An arginine on a helix of bacterial ribonuclease H reaches toward a tyrosine, a serine and a tryptophan of the antibody Fv considered here. The site extends from that helix across neighbouring strands to a second helix and its adjoining loop. All structures and outcomes below are computed predictions, evaluated at the interface, and none has been measured.

Target sequence: MSHVIIHTDGACKGNPGPGGWGAILQTGGGHEKELWGGEPLTTNNRMELMGAIMALEALTRPCRVDLHTDSKYVMQGITEWIRGWKARGWKTADKKPVKNDDLWRRLDEARARHDVKWHWVKGHAGHALNERADQLANRGVEEMRAAR

Starting design: VH: EVQLQESGPSLVKPSQTLSLTCSVTGDSLVIPQESWIRKFPGNKLEYMGYINLEGRTFYHPSLKSRISITRDTSKNQHYLQLSSVTTEDTATYYCANKSLEYWGEGTLVTVSA VL: DIVLTQSPATLSVTPGDSVSLSCRASQSVRSALHWYQQKSHESPRLLIKYATELESGIPSRFSGSGSGTDFTLSINSVETEDFGMYFCQQSNKFPWTFGGGTKLEIK

Here is the predicted structure of the unmutated complex.
């Protein structure tokens, strides 16, 4: 199984507002792939989710993945909350729909295709790949602004 | 790993549509994304546009009314169409990945009567 | 559109010389500035991404510096294979743009 190291980030100008996501995939042999995209009206948490989703969905076959994010929201969802959400049919304890359940279900499906280990990194702490992922997310934002 | 190859006519008449194909071969762990760039006589490079994984296209504003970038994922091919060409569209056309890390060999297209 | 101005237009050197090529942006591109080499009858080749990051497989005699609006590509001890065109490219704001190029030629 191929090993891939992934760094993701999300960005949004306003809440809601134009947003972008970015991902860097290190596929071995010094090779890197950059992914980015955006949404014209979204939130930061949705873009953080999209970074992870799109990176995992872009893999053409099952991989052993080390995925790095600076989003506590993504980390807490994937490591703590998702089990309970699945057990309750994607409802909160108050029986309301889980916020962003469309993307959470998509992420759950995408991660299930791979052997994924999740790593939290402190954002903007000078980590080069995290900063590059942030730049890709901002590129996504600018693309949404230019498309207007 | 991944190889990009442009194909299509080398001579196009003014007012016609320029159509090029980018064929992607080789093995890739990550789904390829392609873009189109052209280099004019005199070494001026222009980023023409790209199509993202979600199918949304982004075009250089000066080309927006004449350009179409599409793909056929079953054939691993991306396509460039540029309508209503003039002699000023004479250039070497390249396909490359979206972030311009890997480029095709390029193909010279001359627009002439 | 963000205009990238490269200088000098031509740089004539002897192999073994060390050189610096300049790229100036009309507005800040932060660190989203990349350098390419293109030799005759070849496709552009990425050298430096994000101002300072050496692309895999590129010799360590190449380096990049700068941020914001002023960027430099440096070549320590030019080799005969280094002669050709050099372009900077920005990806901070769409449409992405290229500089007009610097020709590195043998003296």
């Amino acid at each position: 199984m191929s090993h891939v190291i992934i760094h993701t980030d999300g960005a949004c100008k306003g809440n809601p507002g134009p947003g972008g996501w970015g991902a860097i995939l290190q596929t071995g042999g010094g090779h890197e792939k950059e992914l980015w995209g955006g949404e014209p009206l979204t939130t930061n948490n949705r873009m953080e989710l999209m970074g992870a989703i799109m990176a995992l969905e872009a893999l053409t076959r099952p991989c052993r993945v080390d995925l790095h994010t600076d989003s506590k929201y993504v980390m807490q969802g994937i490591t703590e909350w998702i089990r309970g959400w699945k057990a309750r049919g994607w409802k909160t304890a108050d029986k309301k729909p889980v916020k962003n359940d469309d993307l959470w279900r998509r992420l759950d499906e995408a991660r299930a295709r791979h052997d994924v280990k999740w790593h939290w990194v402190k954002g903007h702490a000078g980590h080069a790949l995290n900063e590059r992922a942030d730049q890709l997310a901002n590129r996504g934002v600018e693309e949404m602004r230019a498309a207007r | 790993e991944v190889q990009l190859q442009e194909s299509g006519p080398s001579l196009v008449k003014p007012s016609q549509t320029l159509s090029l194909t980018c064929s992607v071969t080789g093995d890739s762990l990550v789904i390829p994304q392609e873009s189109w760039i052209r280099k004019f006589p005199g070494n001026k490079l222009e980023y023409m546009g790209y199509i993202n994984l979600e199918g949304r296209t982004f075009y250089h504003p000066s080309l927006k009314s004449r350009i179409s970038i599409t793909r056929d994922t079953s054939k691993n091919q991306h396509y460039l169409q540029l309508s209503s060409v003039t002699t000023e569209d004479t250039a070497t056309y390249y396909c490359a990945n979206k972030s311009l890390e890997y480029w095709g060999e390029g193909t010279l297209v001359t627009v002439s009567a | 559109d963000i205009v990238l101005t490269q200088s000098p237009a031509t740089l004539s050197v002897t192999p073994g010389d060390s050189v610096s090529l300049s790229c100036r942006a009309s507005q800040s591109v932060r660190s989203a500035l990349h350098w390419y080499q293109q030799k005759s009858h070849e496709s552009p080749r990425l050298l430096i991404k994000y101002a300072t990051e050496l692309e895999s497989g590129i010799p360590s005699r190449f380096s990049g510096s700068g941020s914001g609006t002023d960027f430099t590509l440096s070549i320590n001890s030019v080799e005969t294979e280094d002669f050709g065109m050099y372009f900077c490219q920005q990806s901070n704001k769409f449409p992405w743009t290229f500089g007009g190029g610097t020709k590195l030629e043998i003296k």

Residues are numbered sequentially along each chain. Each candidate is built from, and compared with, the working design, the best found so far.

## Heavy-chain position 30

Heavy-chain Val30→Glu replaces a small, nonpolar CDR-H1 residue that rests against target Leu25 and Lys33. The change likely disfavors complex formation, by a large predicted margin, and is dropped. Glutamate still touches Lys33 but forms no salt bridge, and it loses Leu25. A longer, charged side chain probably fits this partly nonpolar spot poorly.

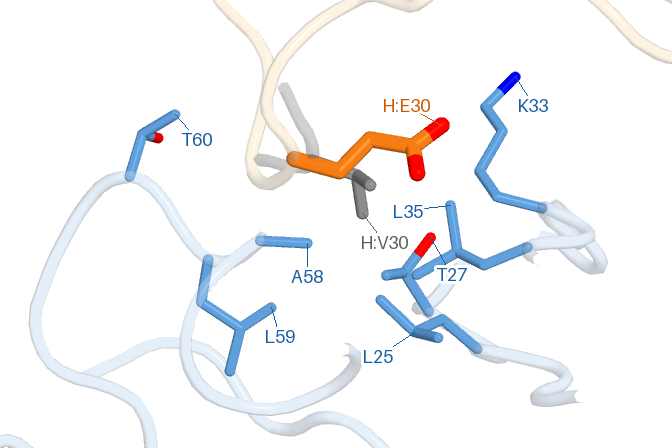
Heavy-chain Val30→Glu near target Leu25 and Lys33, with the old side chain gray, the new one orange and target residues blue. These views use one predicted model apiece and draw its polar contacts as dashes; the text counts only contacts that most of the models share.

## Light-chain position 31

Light-chain Ser31→Asn alters a CDR-L1 residue that hydrogen-bonds to target Gln135. With asparagine in place, the binder is predicted to outbind the working design, and the change is kept. The hydrogen bond persists, and an unfavorable approach between light-chain Lys49 and target Arg132 disappears. The longer amide may reach Gln135 more comfortably, letting the chain settle differently.

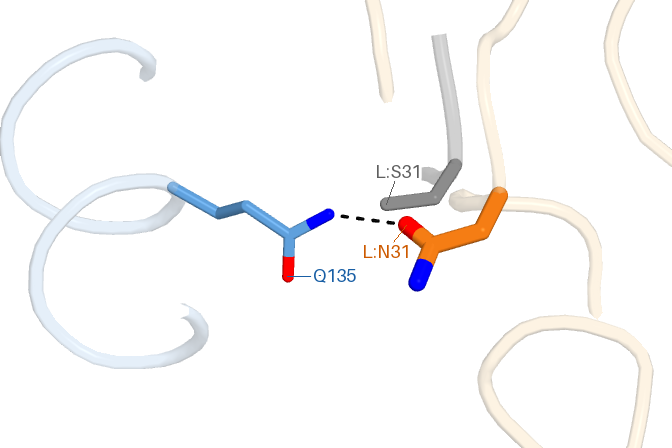
Light-chain Ser31→Asn beside target Gln135.

## Heavy-chain 58 and light-chain 30

Heavy-chain Phe58→Leu removes a ring lying against target Glu143 and Met144, while light-chain Arg30→Met alters a residue with no steady contact. The model suggests that the pair leaves affinity higher than before, and both are carried forward. Leu58 retains Glu143 and trades Met144 for Ala147, while Met30 stays clear of the target. Leucine may suit the helix surface better, but neither change is tested alone.

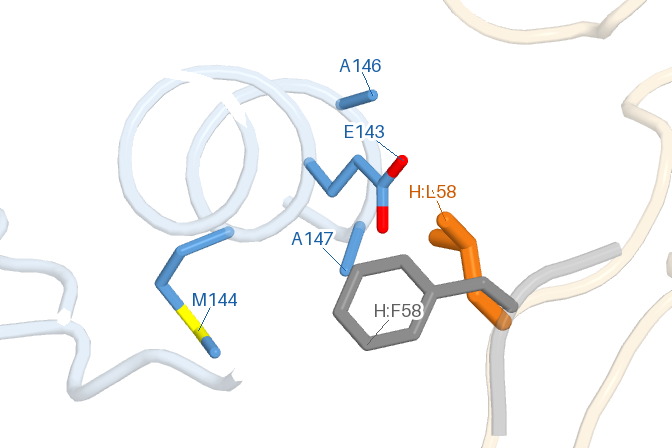
Heavy-chain Phe58→Leu beside target Glu143, Met144 and Ala147.

## CDR-H2 and light-chain 94

Heavy-chain Leu53→Asp and Arg56→Leu replace residues that lie against target Met54 and Met144, respectively. Light-chain Phe94→Tyr alters a ring that grazes target Glu143 and Ala146. The computed verdict is probably a loss in affinity, and the candidate is set aside. Tyr94 sits more closely against the helix, but Asp53 and Leu56 only brush the methionines. Reduced cover of those nonpolar side chains may outweigh the tyrosine's contribution.

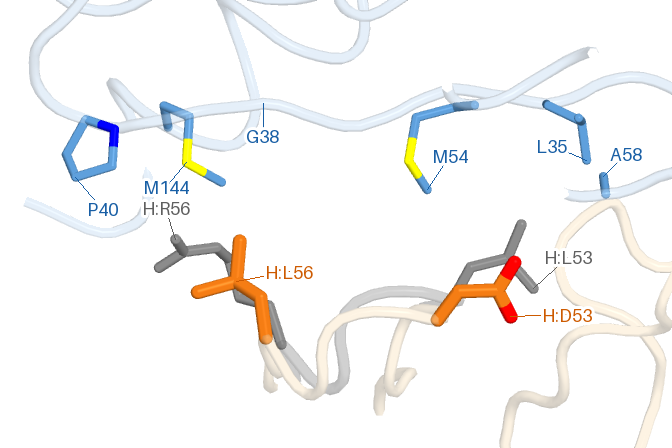
Heavy-chain Leu53→Asp and Arg56→Leu near target Met54, Gly38 and Met144.

## Heavy-chain 29 and 30

Heavy-chain Leu29→Arg replaces a side chain nestled among target Ser2, Val4, Thr27, Arg61 and Cys63. It comes with heavy-chain Val30→Leu, beside target Leu25 and Lys33. The pair is predicted to disfavor complex formation strongly and is rejected. No reliable bound arrangement emerges, so new contacts cannot be described. A positive charge in a largely nonpolar hollow next to Arg61 is a plausible cause, though Leu30 may also crowd its site.

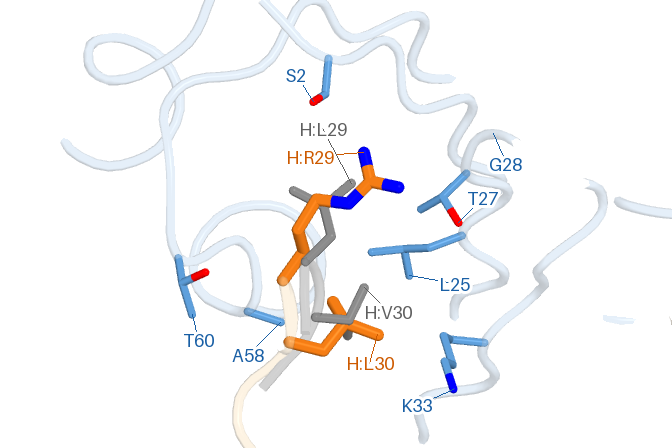
Heavy-chain Leu29→Arg and Val30→Leu near target Ser2, Leu25, Thr27, Lys33 and Thr60.

## Light-chain 91 and 94

Light-chain Ser91→Arg alters a residue that hydrogen-bonds to target Arg139 through both backbone and side chain. Light-chain Phe94→Met removes the ring grazing target Glu143 and Ala146. With these changes, the modelled binder appears to underperform the working design, which stands. Arg91 keeps only the backbone bond and brings positive charge close to Arg139, while Met94 just brushes Glu143. Repulsion between the arginines probably contributes.

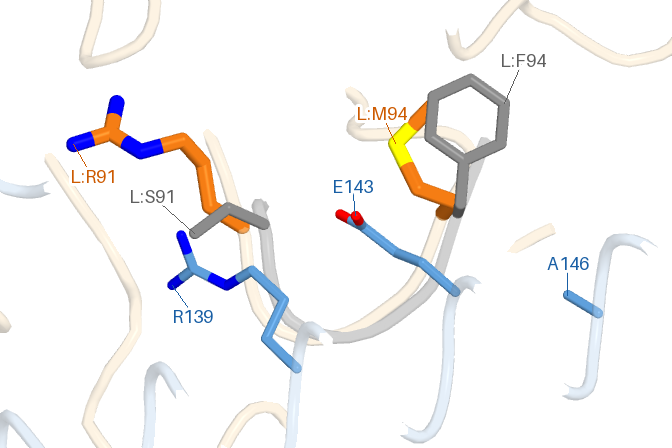
Light-chain Ser91→Arg and Phe94→Met beside target Arg139, Glu143 and Ala146.

## Light-chain 49 and 50, heavy-chain 56

Light-chain Tyr50→Phe removes the hydroxyl from a residue that hydrogen-bonds to target Glu34 and Arg139 and lies against Arg132 and Gln135. Light-chain Lys49→Arg alters the salt-bridge partner of target Glu32, and heavy-chain Arg56→Gly removes the side chain touching target Met144. The model puts affinity far lower than before, and all are discarded. Phe50 retains only a contact with Glu34, Arg49 loses the bridge and approaches Arg132, and Gly56 makes no lasting contact. Even conservative substitutions seem able to unravel this polar network, although blame cannot be apportioned.

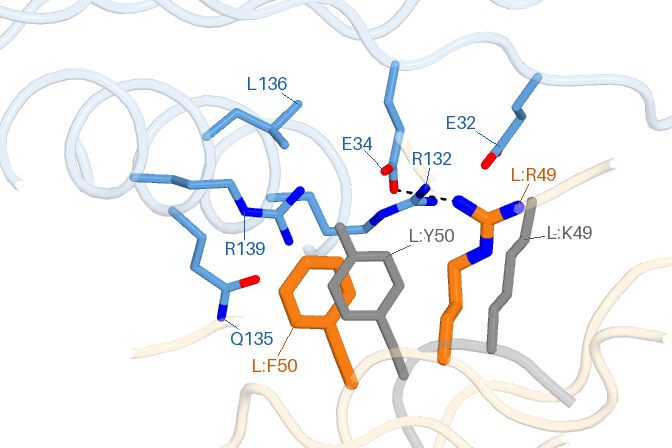
Light-chain Tyr50→Phe and Lys49→Arg among target Glu32, Glu34, Arg132 and Arg139.

## Heavy-chain 31 and light-chain 32

Heavy-chain Ile31→Pro alters a residue that touches target Ala58 and shares a backbone hydrogen bond with it. Light-chain Ala32→Glu lengthens a side chain that scarcely reaches target Gln135. The prediction is probably no real difference, and neither is adopted. Light-chain Glu32 forms a salt bridge with target Arg139, while Pro31, which has no backbone NH, loses Ala58 and meets Thr60. A gain and a loss may be cancelling.

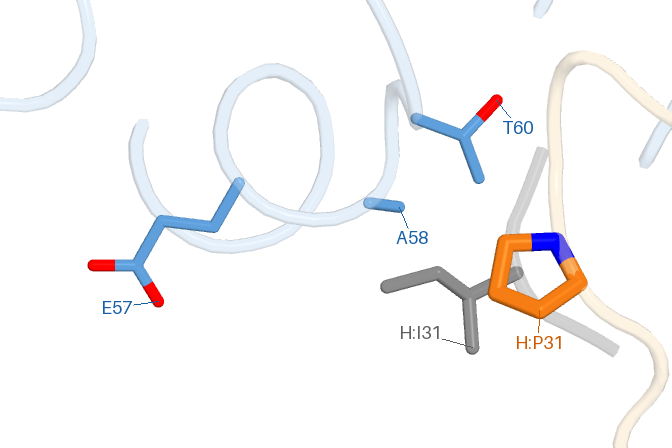
Heavy-chain Ile31→Pro near target Ala58 and Thr60.

## Light-chain 50 and 94, heavy-chain 31

Light-chain Tyr50→Lys replaces the ring linking target Glu34 and Arg139. It comes with light-chain Phe94→Val, near target Glu143 and Ala146, and heavy-chain Ile31→His, at target Ala58. In the prediction, the set likely disfavors complex formation, and it is not kept. His31 preserves the backbone bond, and Val94 rests against the helix. Lys50 pairs with Glu34 but sits near Arg132, and the light chain loses its salt bridges to target Glu32 and Arg132. One new ion pair seems a poor exchange for that network.

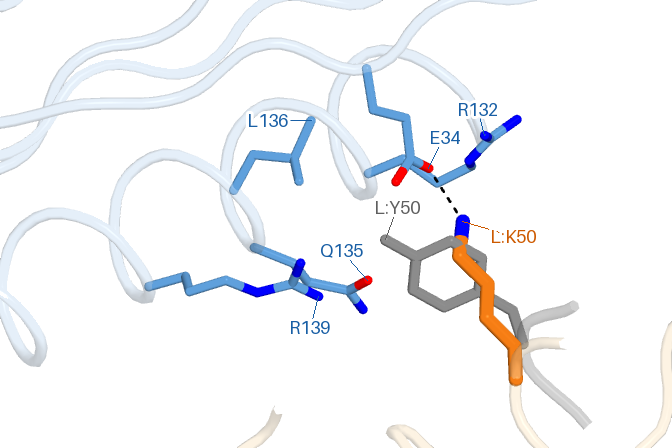
Light-chain Tyr50→Lys among target Glu34, Arg132, Gln135 and Arg139.

## Heavy-chain 30, 33 and 102

Heavy-chain Val30→Ile enlarges the residue against target Leu25 and Lys33. In the same chain, Gln33→Tyr alters a residue skimming target Glu34 and Leu35, and Tyr102→Arg one skimming Lys33. So changed, the binder is predicted to fall far short of the working design, which is retained. Ile30 keeps its neighbours, Tyr33 touches Leu35 and bonds to the Glu34 backbone, and Arg102 makes no steady contact. These contacts do not explain the loss, though every larger residue tried at position 30 has accompanied a steep predicted fall.

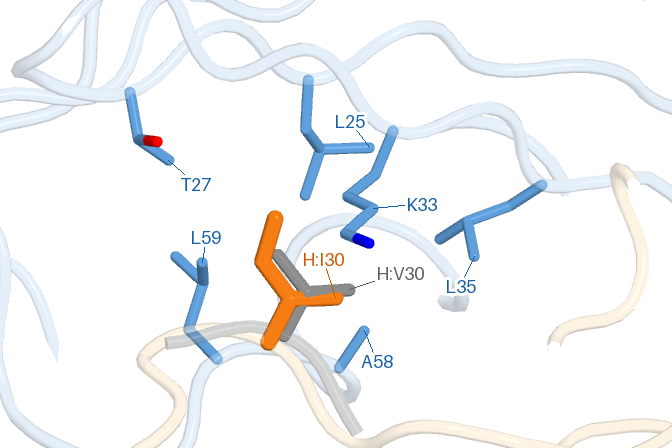
Heavy-chain Val30→Ile near target Leu25, Lys33 and Leu35.

## Heavy-chain position 102

Heavy-chain Tyr102→Ile replaces the CDR-H3 ring that lightly touches target Lys33. The model suggests that affinity stays about where it was, and tyrosine remains. Isoleucine makes the same glancing contact, so the ring probably contributes little. Heavy-chain Val30 also slips away from target Leu25, suggesting that this contact alone is not decisive.

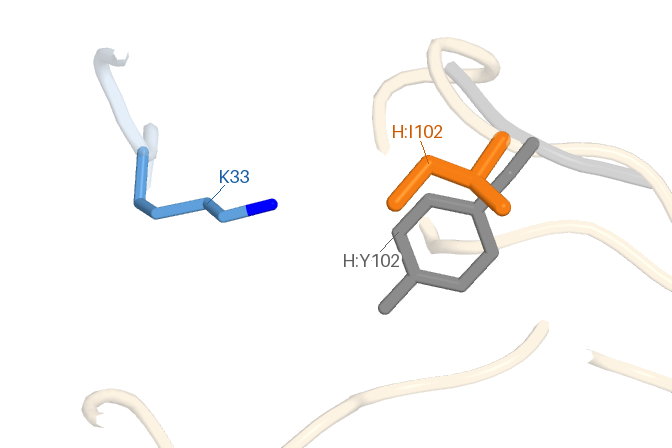
Heavy-chain Tyr102→Ile beside target Lys33.

## Heavy-chain 28 and 99, light-chain 50

Heavy-chain Ser28→Ala alters a residue whose backbone bonds to target Thr60, and heavy-chain Ser99→Lys one that brushes target Glu34 and Trp36. Light-chain Tyr50→Ala removes the ring between target Glu34 and Arg139. The computed result is probably a large loss in affinity, and the candidate is dropped. Ala28 keeps its backbone bond, and Lys99 bridges to Glu34 and touches Trp36. Ala50, however, loses the target, and light-chain Asn31 and Lys49 lose their polar partners. Removal of the tyrosine is again the leading suspect.

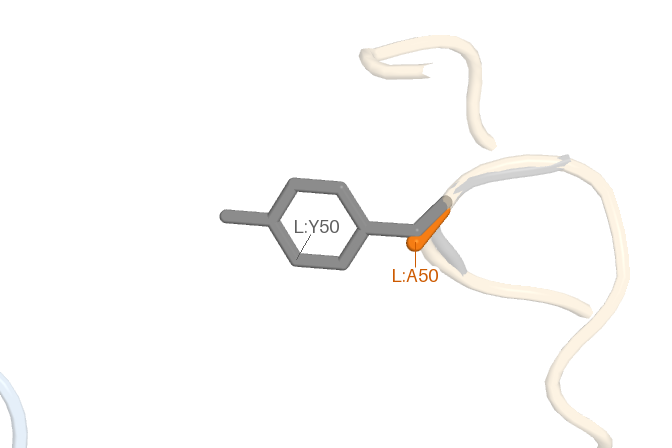
Light-chain Tyr50→Ala, with the old binder laid onto the new pose and no target residue close enough to be drawn.

## Heavy-chain 98, light-chain 32 and 56

Heavy-chain Lys98→Arg alters a residue that lies against target Trp36 and bonds to its backbone. Light-chain Ala32→Glu returns near target Gln135, and light-chain Ser56→Leu enlarges a residue grazing target Gly29. Together they are predicted to favor complex formation, and all are kept. Arg98 preserves the Trp36 contacts and adds a salt bridge to Glu143. Light-chain Glu32 bridges to Arg139 and hydrogen-bonds to Gln135, while Leu56 meets target His31. Adding complementary charges around an intact core probably helps, though no change is isolated.

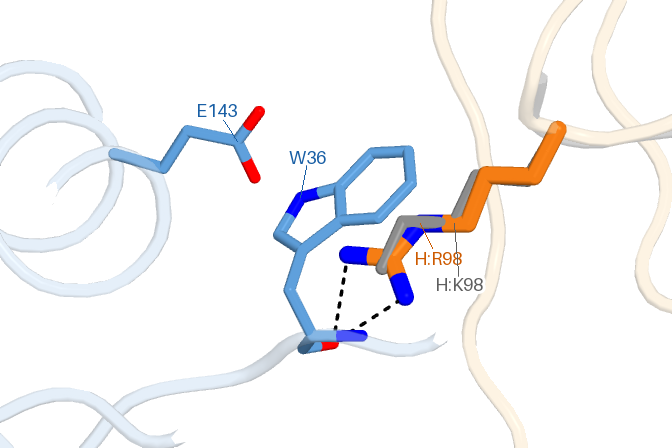
Heavy-chain Lys98→Arg beside target Trp36 and Glu143.

## Heavy-chain 27 and 29, light-chain 92

Heavy-chain Asp27→His replaces the salt-bridge partner of target Arg61, and heavy-chain Leu29→Ile reshapes the residue in the hollow by target Val4 and Cys63. Light-chain Asn92→Gln alters a marginal contact with target Glu142. The modelled binder appears to match the working design, which is left unchanged. His27 loses the bridge, Ile29 keeps its neighbours except Ser2, and Gln92 remains marginal. The hollow seems to accept another branched hydrocarbon, and the bridge may be dispensable.

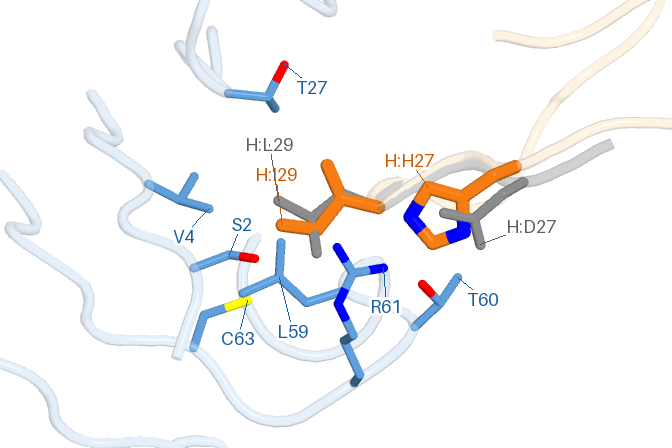
Heavy-chain Leu29→Ile and Asp27→His near target Val4, Thr27, Arg61 and Cys63.

## What the target asks of a binder

The best design carries heavy-chain Phe58→Leu and Lys98→Arg with light-chain Arg30→Met, Ser31→Asn, Ala32→Glu and Ser56→Leu. It is predicted to bind far better than the starting design, with a confidently modelled interface.

Final design: VH: EVQLQESGPSLVKPSQTLSLTCSVTGDSLVIPQESWIRKFPGNKLEYMGYINLEGRTLYHPSLKSRISITRDTSKNQHYLQLSSVTTEDTATYYCANRSLEYWGEGTLVTVSA VL: DIVLTQSPATLSVTPGDSVSLSCRASQSVMNELHWYQQKSHESPRLLIKYATELELGIPSRFSGSGSGTDFTLSINSVETEDFGMYFCQQSNKFPWTFGGGTKLEIK

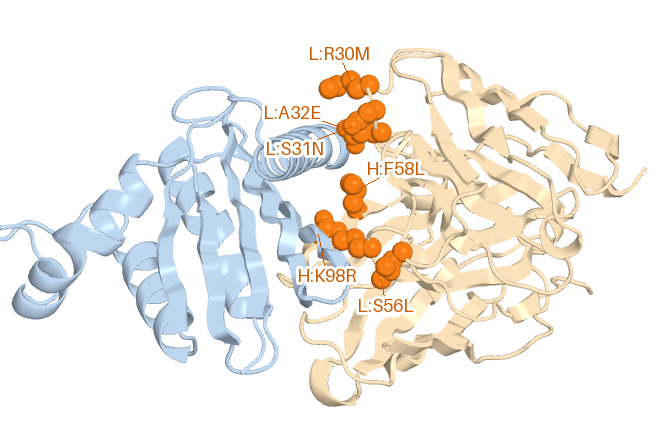
The whole final complex, with the target pale blue, the binder pale orange and side chains that differ from the start as orange spheres.

Around target Arg139 and Gln135, the predictions favor polar and acidic partners on the light chain: Asn31, Glu32, Ser91 and the hydroxyl-bearing ring of Tyr50, which also reaches target Glu34. They favor keeping light-chain Lys49 and Glu53 opposite target Glu32 and Arg132, and heavy-chain Arg98 spanning target Trp36 and Glu143.

Elsewhere on the heavy chain, they favor leucine or isoleucine at 29, compact valine at 30, and a residue at 31 that preserves the backbone bond to target Ala58. Leu53, Arg56 and Leu58 supply cover for target Met54, Met144 and Ala147.

The predictions argue against charge at heavy-chain 29 or 30, positive charge beside target Arg132 or Arg139, and replacement of light-chain Tyr50. Most of these lessons come from grouped changes, so they remain inferences about individual residues.